A lysine projects from a largely nonpolar stretch of helix on the acyl-CoA-binding protein from Pseudomonas, the target of this series of nanobody (VHH) designs. All structures and binding outcomes here came from a model, and none was measured.

Target sequence: MNELDQRFKRATEIANRDIGFKPEAAVLLRSYALYKQATIGDIEGERPEPDEVVDIAKYAAWEQLEGMSSDEAKQQYVNLVEKTLAE

Starting nanobody: QVQLQESGGGLVQAGDSLRLSCAASGRTRNILAMGWFRQAPGKEREFVAASGITQNYADSVKGRFTISRNNAKNTVYLQMNSLKPEDTAVYYCVAYVIIRSGPDGSDEYEDYWGQGTQVTVSS

Co-folded model of the target and the binder:
């Protein structure tokens, strides 16, 4: 298991913590999108209905990462979480 | 913990334009998206438009309404052109605030609503 995979796993555990990790909405949305790109890859499923505003935002954020490799998404996810913790 | 203040409603003639504004205050850092719903008498509340990463519209208003957002002022605008009598409704501003997001797609959010502003379009 390589170093990147270990750092990614640790970063996901930190992001799953309930109270101490409270980034602003833009950071949360980007972290979600990077996680999905890292673990699933390019966006799947149908575009949400226009009135499903939160789901639309999540869909759009993930869609913007289309083509990004799993390793690149993992690296960006780790960087985002570590930067957020330092702030 | 977000308060919304709508303005800009009124009485206009068919074909006229009107611009609605909604200013958010309070804990605005966690606002993911802002938008508009409307409710005509005797009908269910329906989606009009929302602005987040992208702008999304109900089919009935596409090409006539434009949503825009000034993040520095935490304000969303709805420019309504070519108004029709069927656009008559109370227009509600909504803000979607994300509280927590898990990496597996689990998340908690709350929606905050304004008190509404009346738009009446006479023929």

Numbering runs sequentially along each chain, without an antibody numbering scheme. The lysine is target K58, which initially formed a salt bridge with binder D107 in CDR3. Mutations always refer to the binder, and each design was made from the running best, at first the starting nanobody.

## Design 1

Of the starting nanobody and the I53→F + Y96→E + G105→P + Y109→L variant, the better predicted binder was by far the starting nanobody. Binder I53 in CDR2 had rested against target L29, A60 and A61. In CDR3, both tyrosines had covered target V54, and the G105 backbone had hydrogen-bonded to target K58. The variant could not be placed reliably, so its contacts offered no explanation.

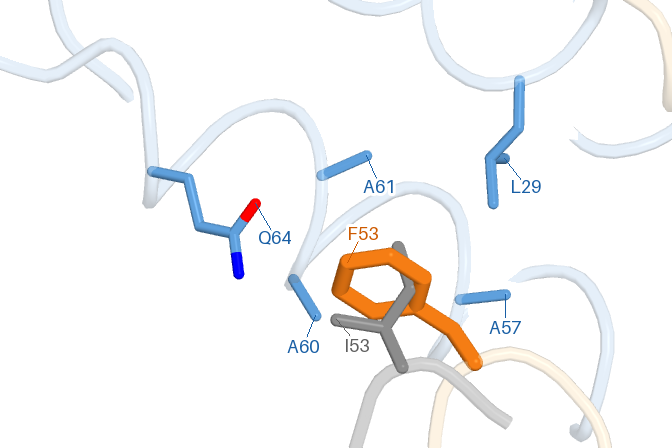
I53→F near target L29, A60 and A61, with the old side chain gray, the new one orange and target residues blue, as in all close-ups. Dashes in these pictures mark polar contacts in a single prediction; the discussion ignores those that don't recur across predictions.

## Design 2

Within CDR3, the S101→V change increased predicted affinity. Serine had lain against target L28, whereas valine met target Y32, plausibly a better match of nonpolar surfaces. The gain came even though binder I98 left target L28 and binder D107 neared the like-charged target D55. This became the running best.

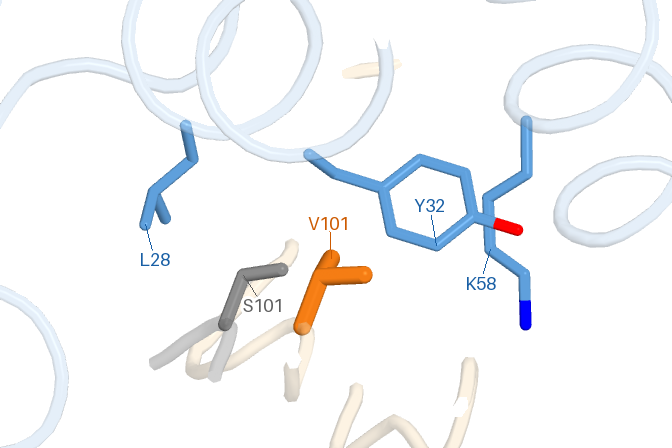
S101→V with target L28, Y32 and K58.

## Design 3

In comparison to the running best, the binder carrying T54→Y showed a loss of predicted affinity. The CDR2 threonine had only grazed target I56 and A60, while tyrosine settled against A60. The ring may have been too bulky for this helix face, though the contacts alone did not explain the loss. It was dropped.

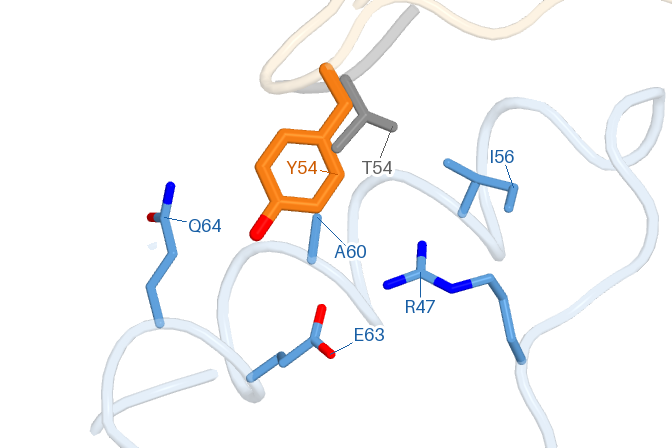
T54→Y with target I56, A60 and Q64.

## Design 4

Once T54→V + I98→V + S106→D + D107→L was introduced, the nanobody became a tighter predicted binder. Binder D107 had bridged to target K58 while sitting near the acidic target D55. Now binder D106, replacing a serine without steady contacts, made that salt bridge, and binder L107 nestled against target L28, L29 and Y32. Binder V54 met target A60, and position 98 shifted from target A25 to L28.

Moving the charge probably relieved repulsion and let leucine cover a hydrophobic patch, although no mutation was isolated. All four were carried forward.

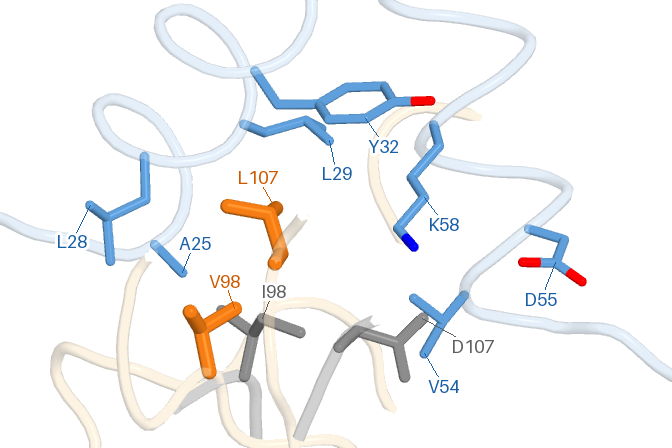
D107→L and I98→V with target L28, L29, Y32, D55 and K58.

## Design 5

Given I53→V + V54→M + V101→D + L107→F, the model expected greatly diminished binding. Binder V101, which by now touched target A15 and hydrogen-bonded through its backbone to target N16, gave way to an aspartate that only brushed them. Binder F107 reached further, to target V54 and K58, binder V53 traded target A61 for A60, and binder M54 stayed on A60. A charge beside nonpolar surface may have been costly, but any of the four could have contributed. None was kept.

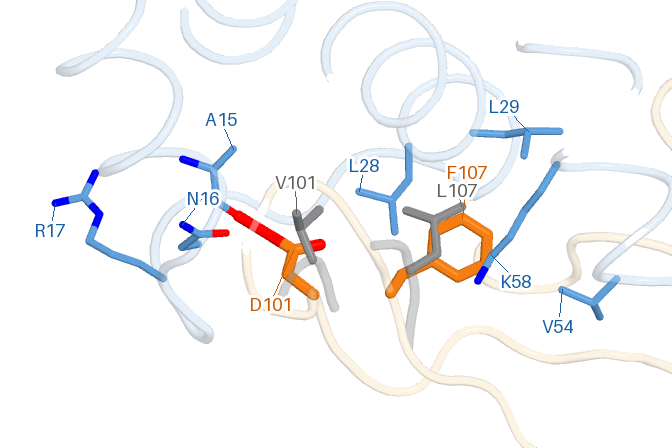
L107→F and V101→D with target A15, N16, L28, L29 and K58.

## Design 6

Of the running best and the Y96→L variant, the running best was predicted to bind better. Both CDR3 side chains lay against target V53 and V54, so the contacts did not account for the difference. The broad ring, which was retained, may cover these valines more fully.

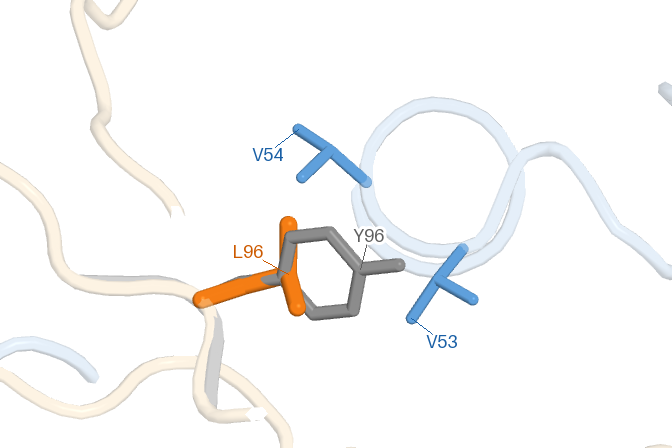
Y96→L with target V53 and V54.

## Design 7

In CDR3, the Y109→R change did not appreciably alter predicted affinity. Arginine leaned on target V54 as tyrosine had, presumably through its aliphatic stem, suggesting that a ring was unnecessary here. The running best stood.

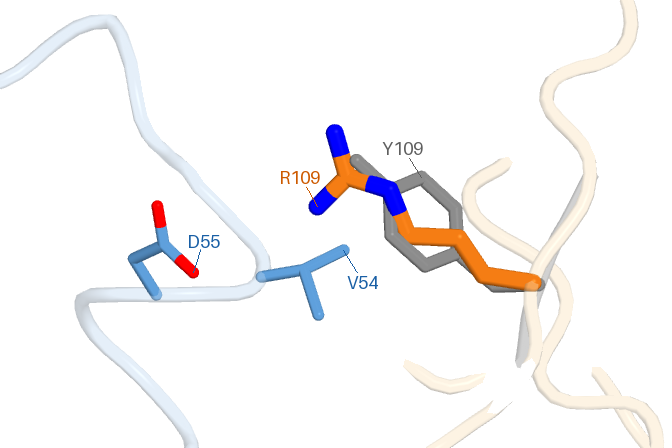
Y109→R with target V54 and D55.

## Design 8

Relative to the running best, the binder carrying L32→F + V54→W showed a large loss of predicted affinity. In CDR1, binder F32 kept leucine's contacts with target A25, L29 and V54 and added A57. Binder W54 spread from target A60 to A57, A61 and Q64. However, binder I53 lost target A57 and A61, and binder R29 lost its backbone hydrogen bond with target A25. The larger rings may have displaced their neighbors, and both were discarded.

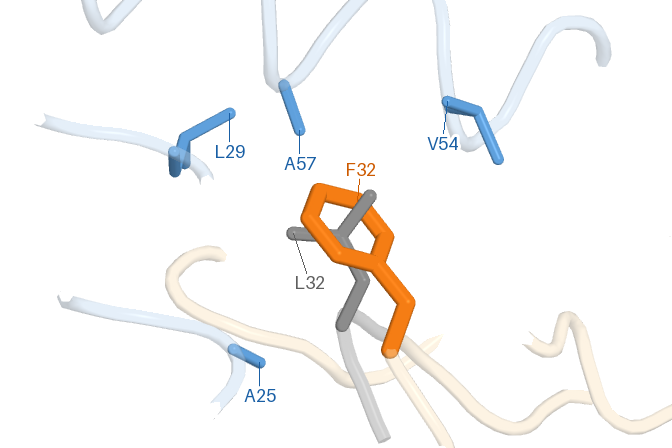
L32→F with target A25, L29, V54 and A57.

## Design 9

With Y109→D introduced, the nanobody was predicted to be neither a tighter nor a weaker binder. Aspartate still touched target V54, and the binder L107 backbone gained a hydrogen bond to target K58. Tolerance of either charge suggested an exposed position at the rim. Tyrosine stayed.

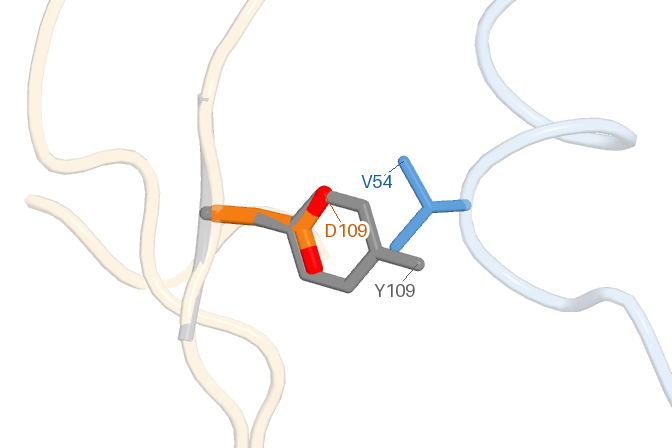
Y109→D with target V54.

## Design 10

Given Y96→L + G105→E, the model expected diminished binding. Binder L96 again lay on target V53 and V54. Where glycine had skimmed target Y32 and Y35, glutamate reached Y35 and Y77 and hydrogen-bonded to the latter, while binder V101 lost its bond to target N16. Y96→L had been unfavorable alone, so the glutamate was not necessarily harmful. Neither was kept.

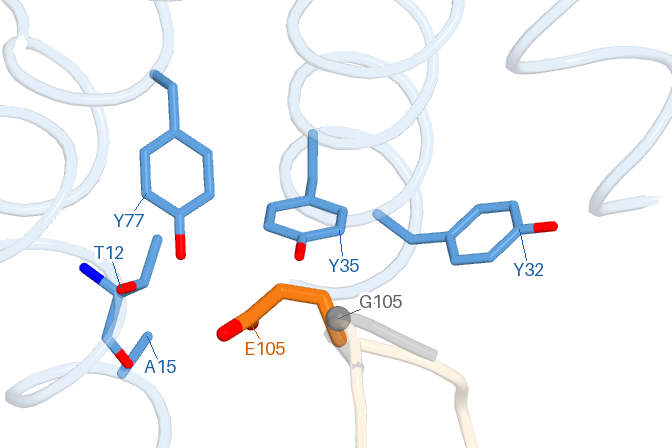
G105→E with target Y32, Y35 and Y77.

## Design 11

Between the running best and the N56→M + D106→M variant, the better predicted binder was the running best. Binder N56 in CDR2 had hydrogen-bonded to the target P50 backbone, whereas methionine lay against target V53 and I56. Binder M106 gave up the salt bridge with target K58 and hardly reached target Y32. The new nonpolar contact apparently did not repay the lost polar ones, and the pair was dropped.

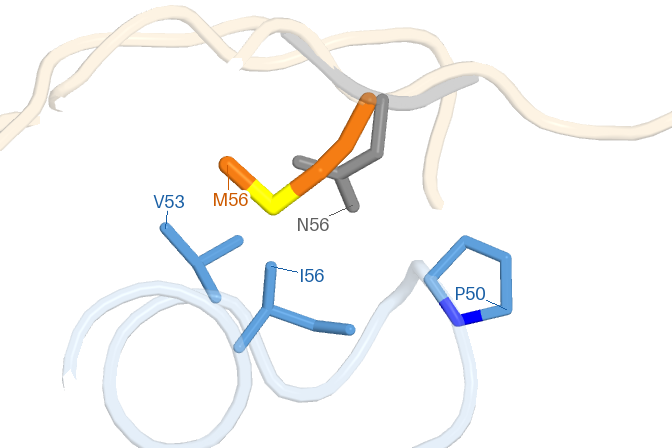
N56→M with target P50, V53 and I56.

## Design 12

Together, the L32→Y + I53→L + V101→A + G102→R changes sharply decreased predicted affinity. Binder Y32 reached target A57 but lost A25 and L29, and binder L53 traded target A57 for A60. Binder A101 and R102 lost the backbone hydrogen bonds their predecessors made to target N16, with alanine scarcely touching target A15. These losses probably added up, though their shares were unresolved. All were discarded.

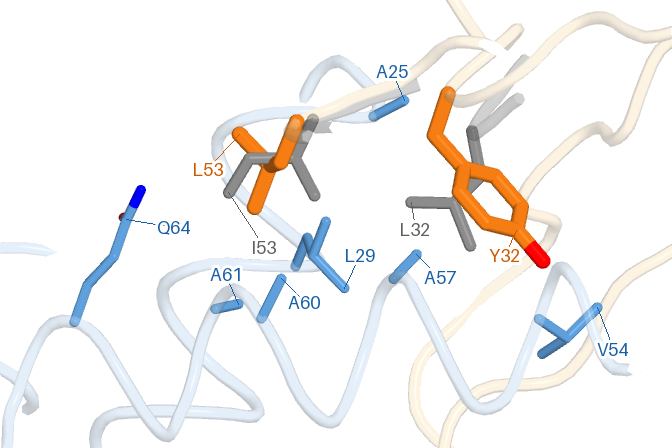
I53→L and L32→Y with target A25, L29, A57 and A60.

## Design 13

Compared with the running best, the binder carrying V98→Y showed a loss of predicted affinity. The CDR3 tyrosine kept valine's contact with target L28, added A25 and hydrogen-bonded to the target P23 backbone. Yet binder I53 left target A57 and binder L107 left target L29, suggesting that the ring disturbed nearby packing. Valine was retained.

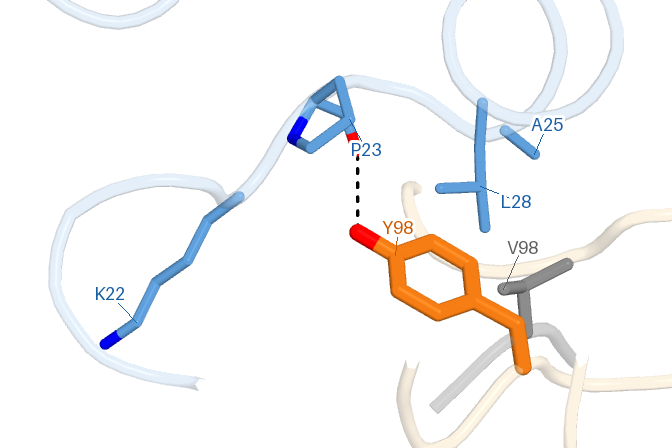
V98→Y with target P23, A25 and L28.

## Design 14

Once G52→S + G105→N was introduced, the nanobody became a tighter predicted binder. Binder N105 filled space that glycine had left, lying against target Y35 and Y77 and hydrogen-bonding to Y77. Binder S52 in CDR2 only grazed target A57, while binder R27 in CDR1 gained hydrogen bonds to the backbone of target I19 and G20. An amide suits tyrosine hydroxyls, making asparagine the likelier contributor, but it was not tested alone. This became the running best.

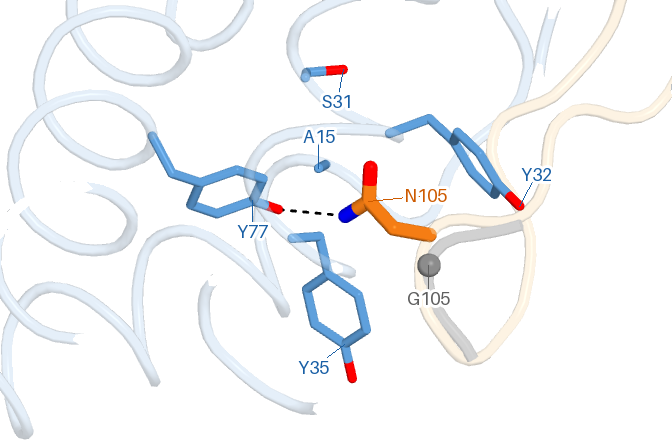
G105→N with target Y32, Y35 and Y77.

## Design 15

Given N105→W, the model expected essentially unaltered binding. Tryptophan kept the contacts with target Y35 and Y77, including the hydrogen bond, and added F21, L28, S31 and Y32. Meanwhile, binder R27 and R29 lost hydrogen bonds to the target's I19–F21 backbone, perhaps offsetting the extra burial. Asparagine stayed.

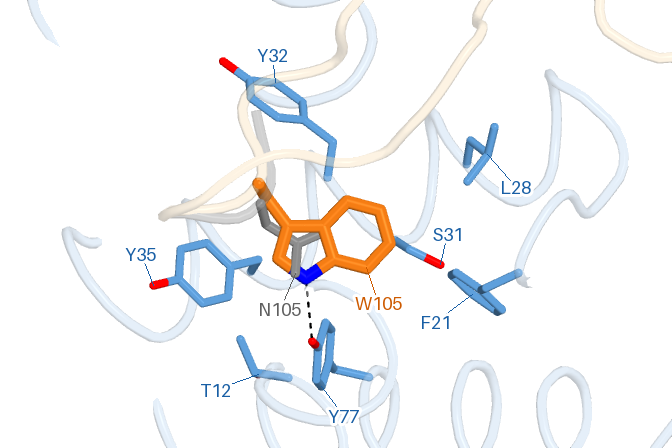
N105→W with target F21, Y32, Y35 and Y77.

## Design 16

Of the running best and the R27→L + S52→M variant, the predictions favored the running best. Binder L27 lost arginine's hold on target I19, G20 and F21, while binder M52 pressed against target V53, I56 and A57. Either the lost hydrogen bonds or crowding by methionine could have been responsible. Both mutations were dropped.

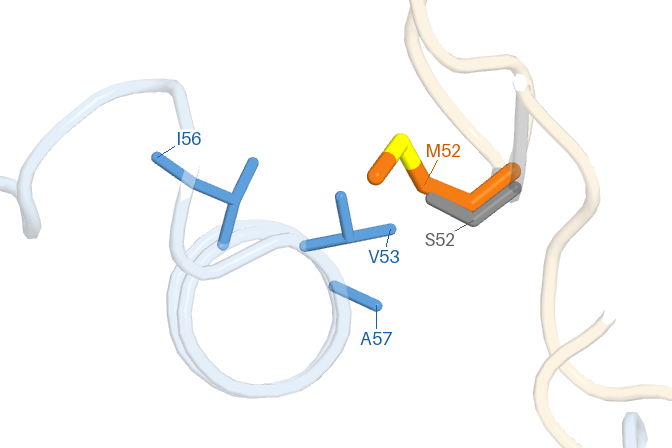
S52→M with target V53, I56 and A57.

## Design 17

Within CDR2, the A50→G change left predicted affinity about the same. Removing the methyl group loosened contact with target V53, while binder N56 picked up target I56. The methyl apparently mattered little, and the running best stood.

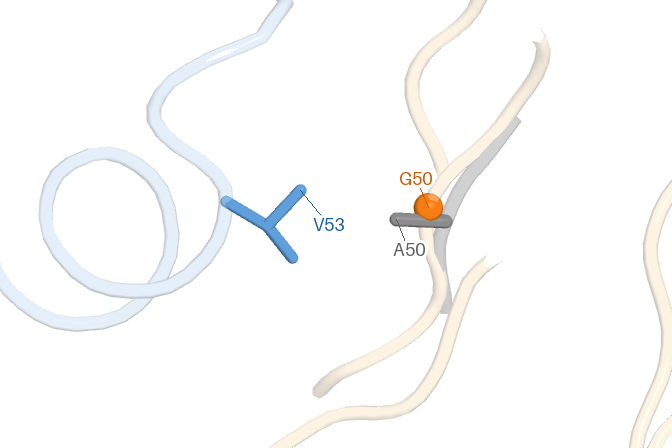
A50→G with target V53.

## Design 18

Against the running best, the binder carrying R100→N + D104→Q showed no real change in predicted affinity. Binder R100 in CDR3 had hydrogen-bonded to target N16 and formed a salt bridge with target D18, which asparagine merely brushed. Binder Q104 touched target Y35 without aspartate's hydrogen bond. These polar links may have been worth little in competition with water. The pair was not adopted.

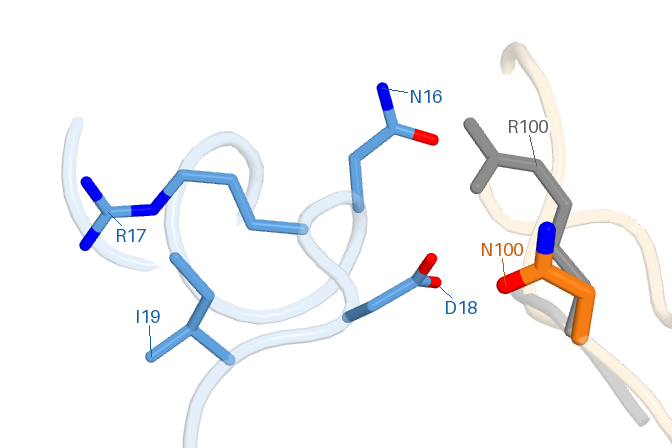
R100→N with target N16, R17 and D18.

## Design 19

With R27→S + N105→T introduced, the nanobody was predicted to bind neither more tightly nor more weakly. Binder S27 lost arginine's contacts with target I19–F21, while binder T105 preserved the hydrogen bond to target Y77 and added S31 and Y32. Either the arginine was dispensable, which would implicate methionine in design 16, or threonine compensated. The running best was unchanged.

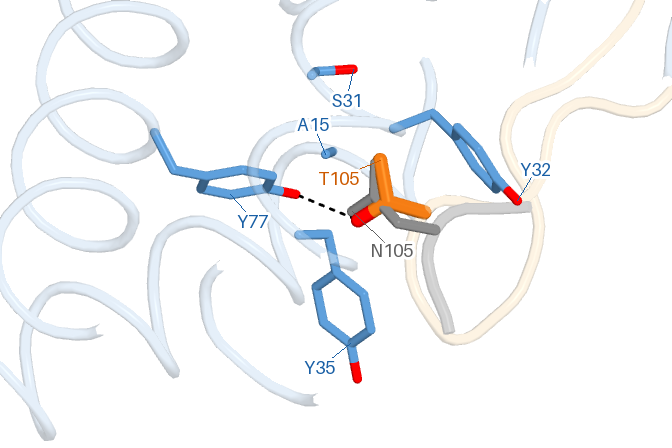
N105→T with target S31, Y32, Y35 and Y77.

## What the target wants

The overall best was design 14, carrying G52→S + T54→V + I98→V + S101→V + G105→N + S106→D + D107→L. It had a confidently modelled interface and was predicted to bind far better than the starting nanobody.

Final sequence: QVQLQESGGGLVQAGDSLRLSCAASGRTRNILAMGWFRQAPGKEREFVAASSIVQNYADSVKGRFTISRNNAKNTVYLQMNSLKPEDTAVYYCVAYVVIRVGPDNDLEYEDYWGQGTQVTVSS

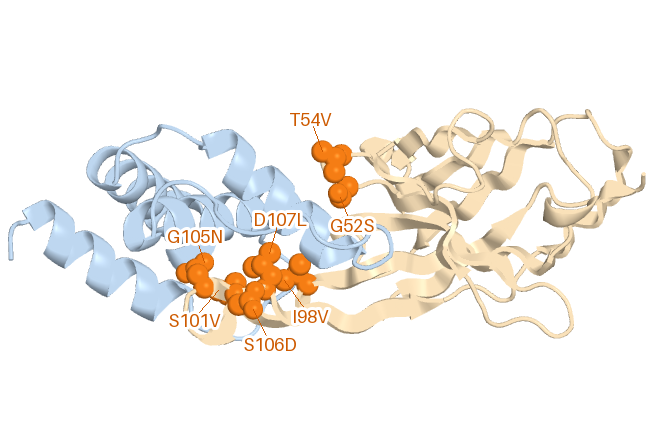
The whole final complex, with the target pale blue, the binder pale orange and side chains that differ from the start as orange spheres.

The predictions favored moderately sized nonpolar side chains over the target's helices: binder L32, V98 and L107 around target L28 and L29, binder I53 and V54 by target A60, and binder V101 by target A15 and I19. Over target V53 and V54, binder position 96 preferred tyrosine to leucine.

The favored polar arrangement put an acid at binder 106 for target K58, with none at 107 near target D55. It also included a hydrogen-bonding side chain at binder 105 for target Y77, where asparagine, tryptophan and threonine all served. Binder positions 50, 100, 104 and 109 tolerated the substitutions tried.

The predictions argued against tyrosine at binder 54 or 98 and, less certainly because other mutations came along, against rings at 32, bulk at 52, aspartate or alanine at 101, and replacing N56 and D106 with methionine. Larger side chains often touched more of this target without improving predicted binding.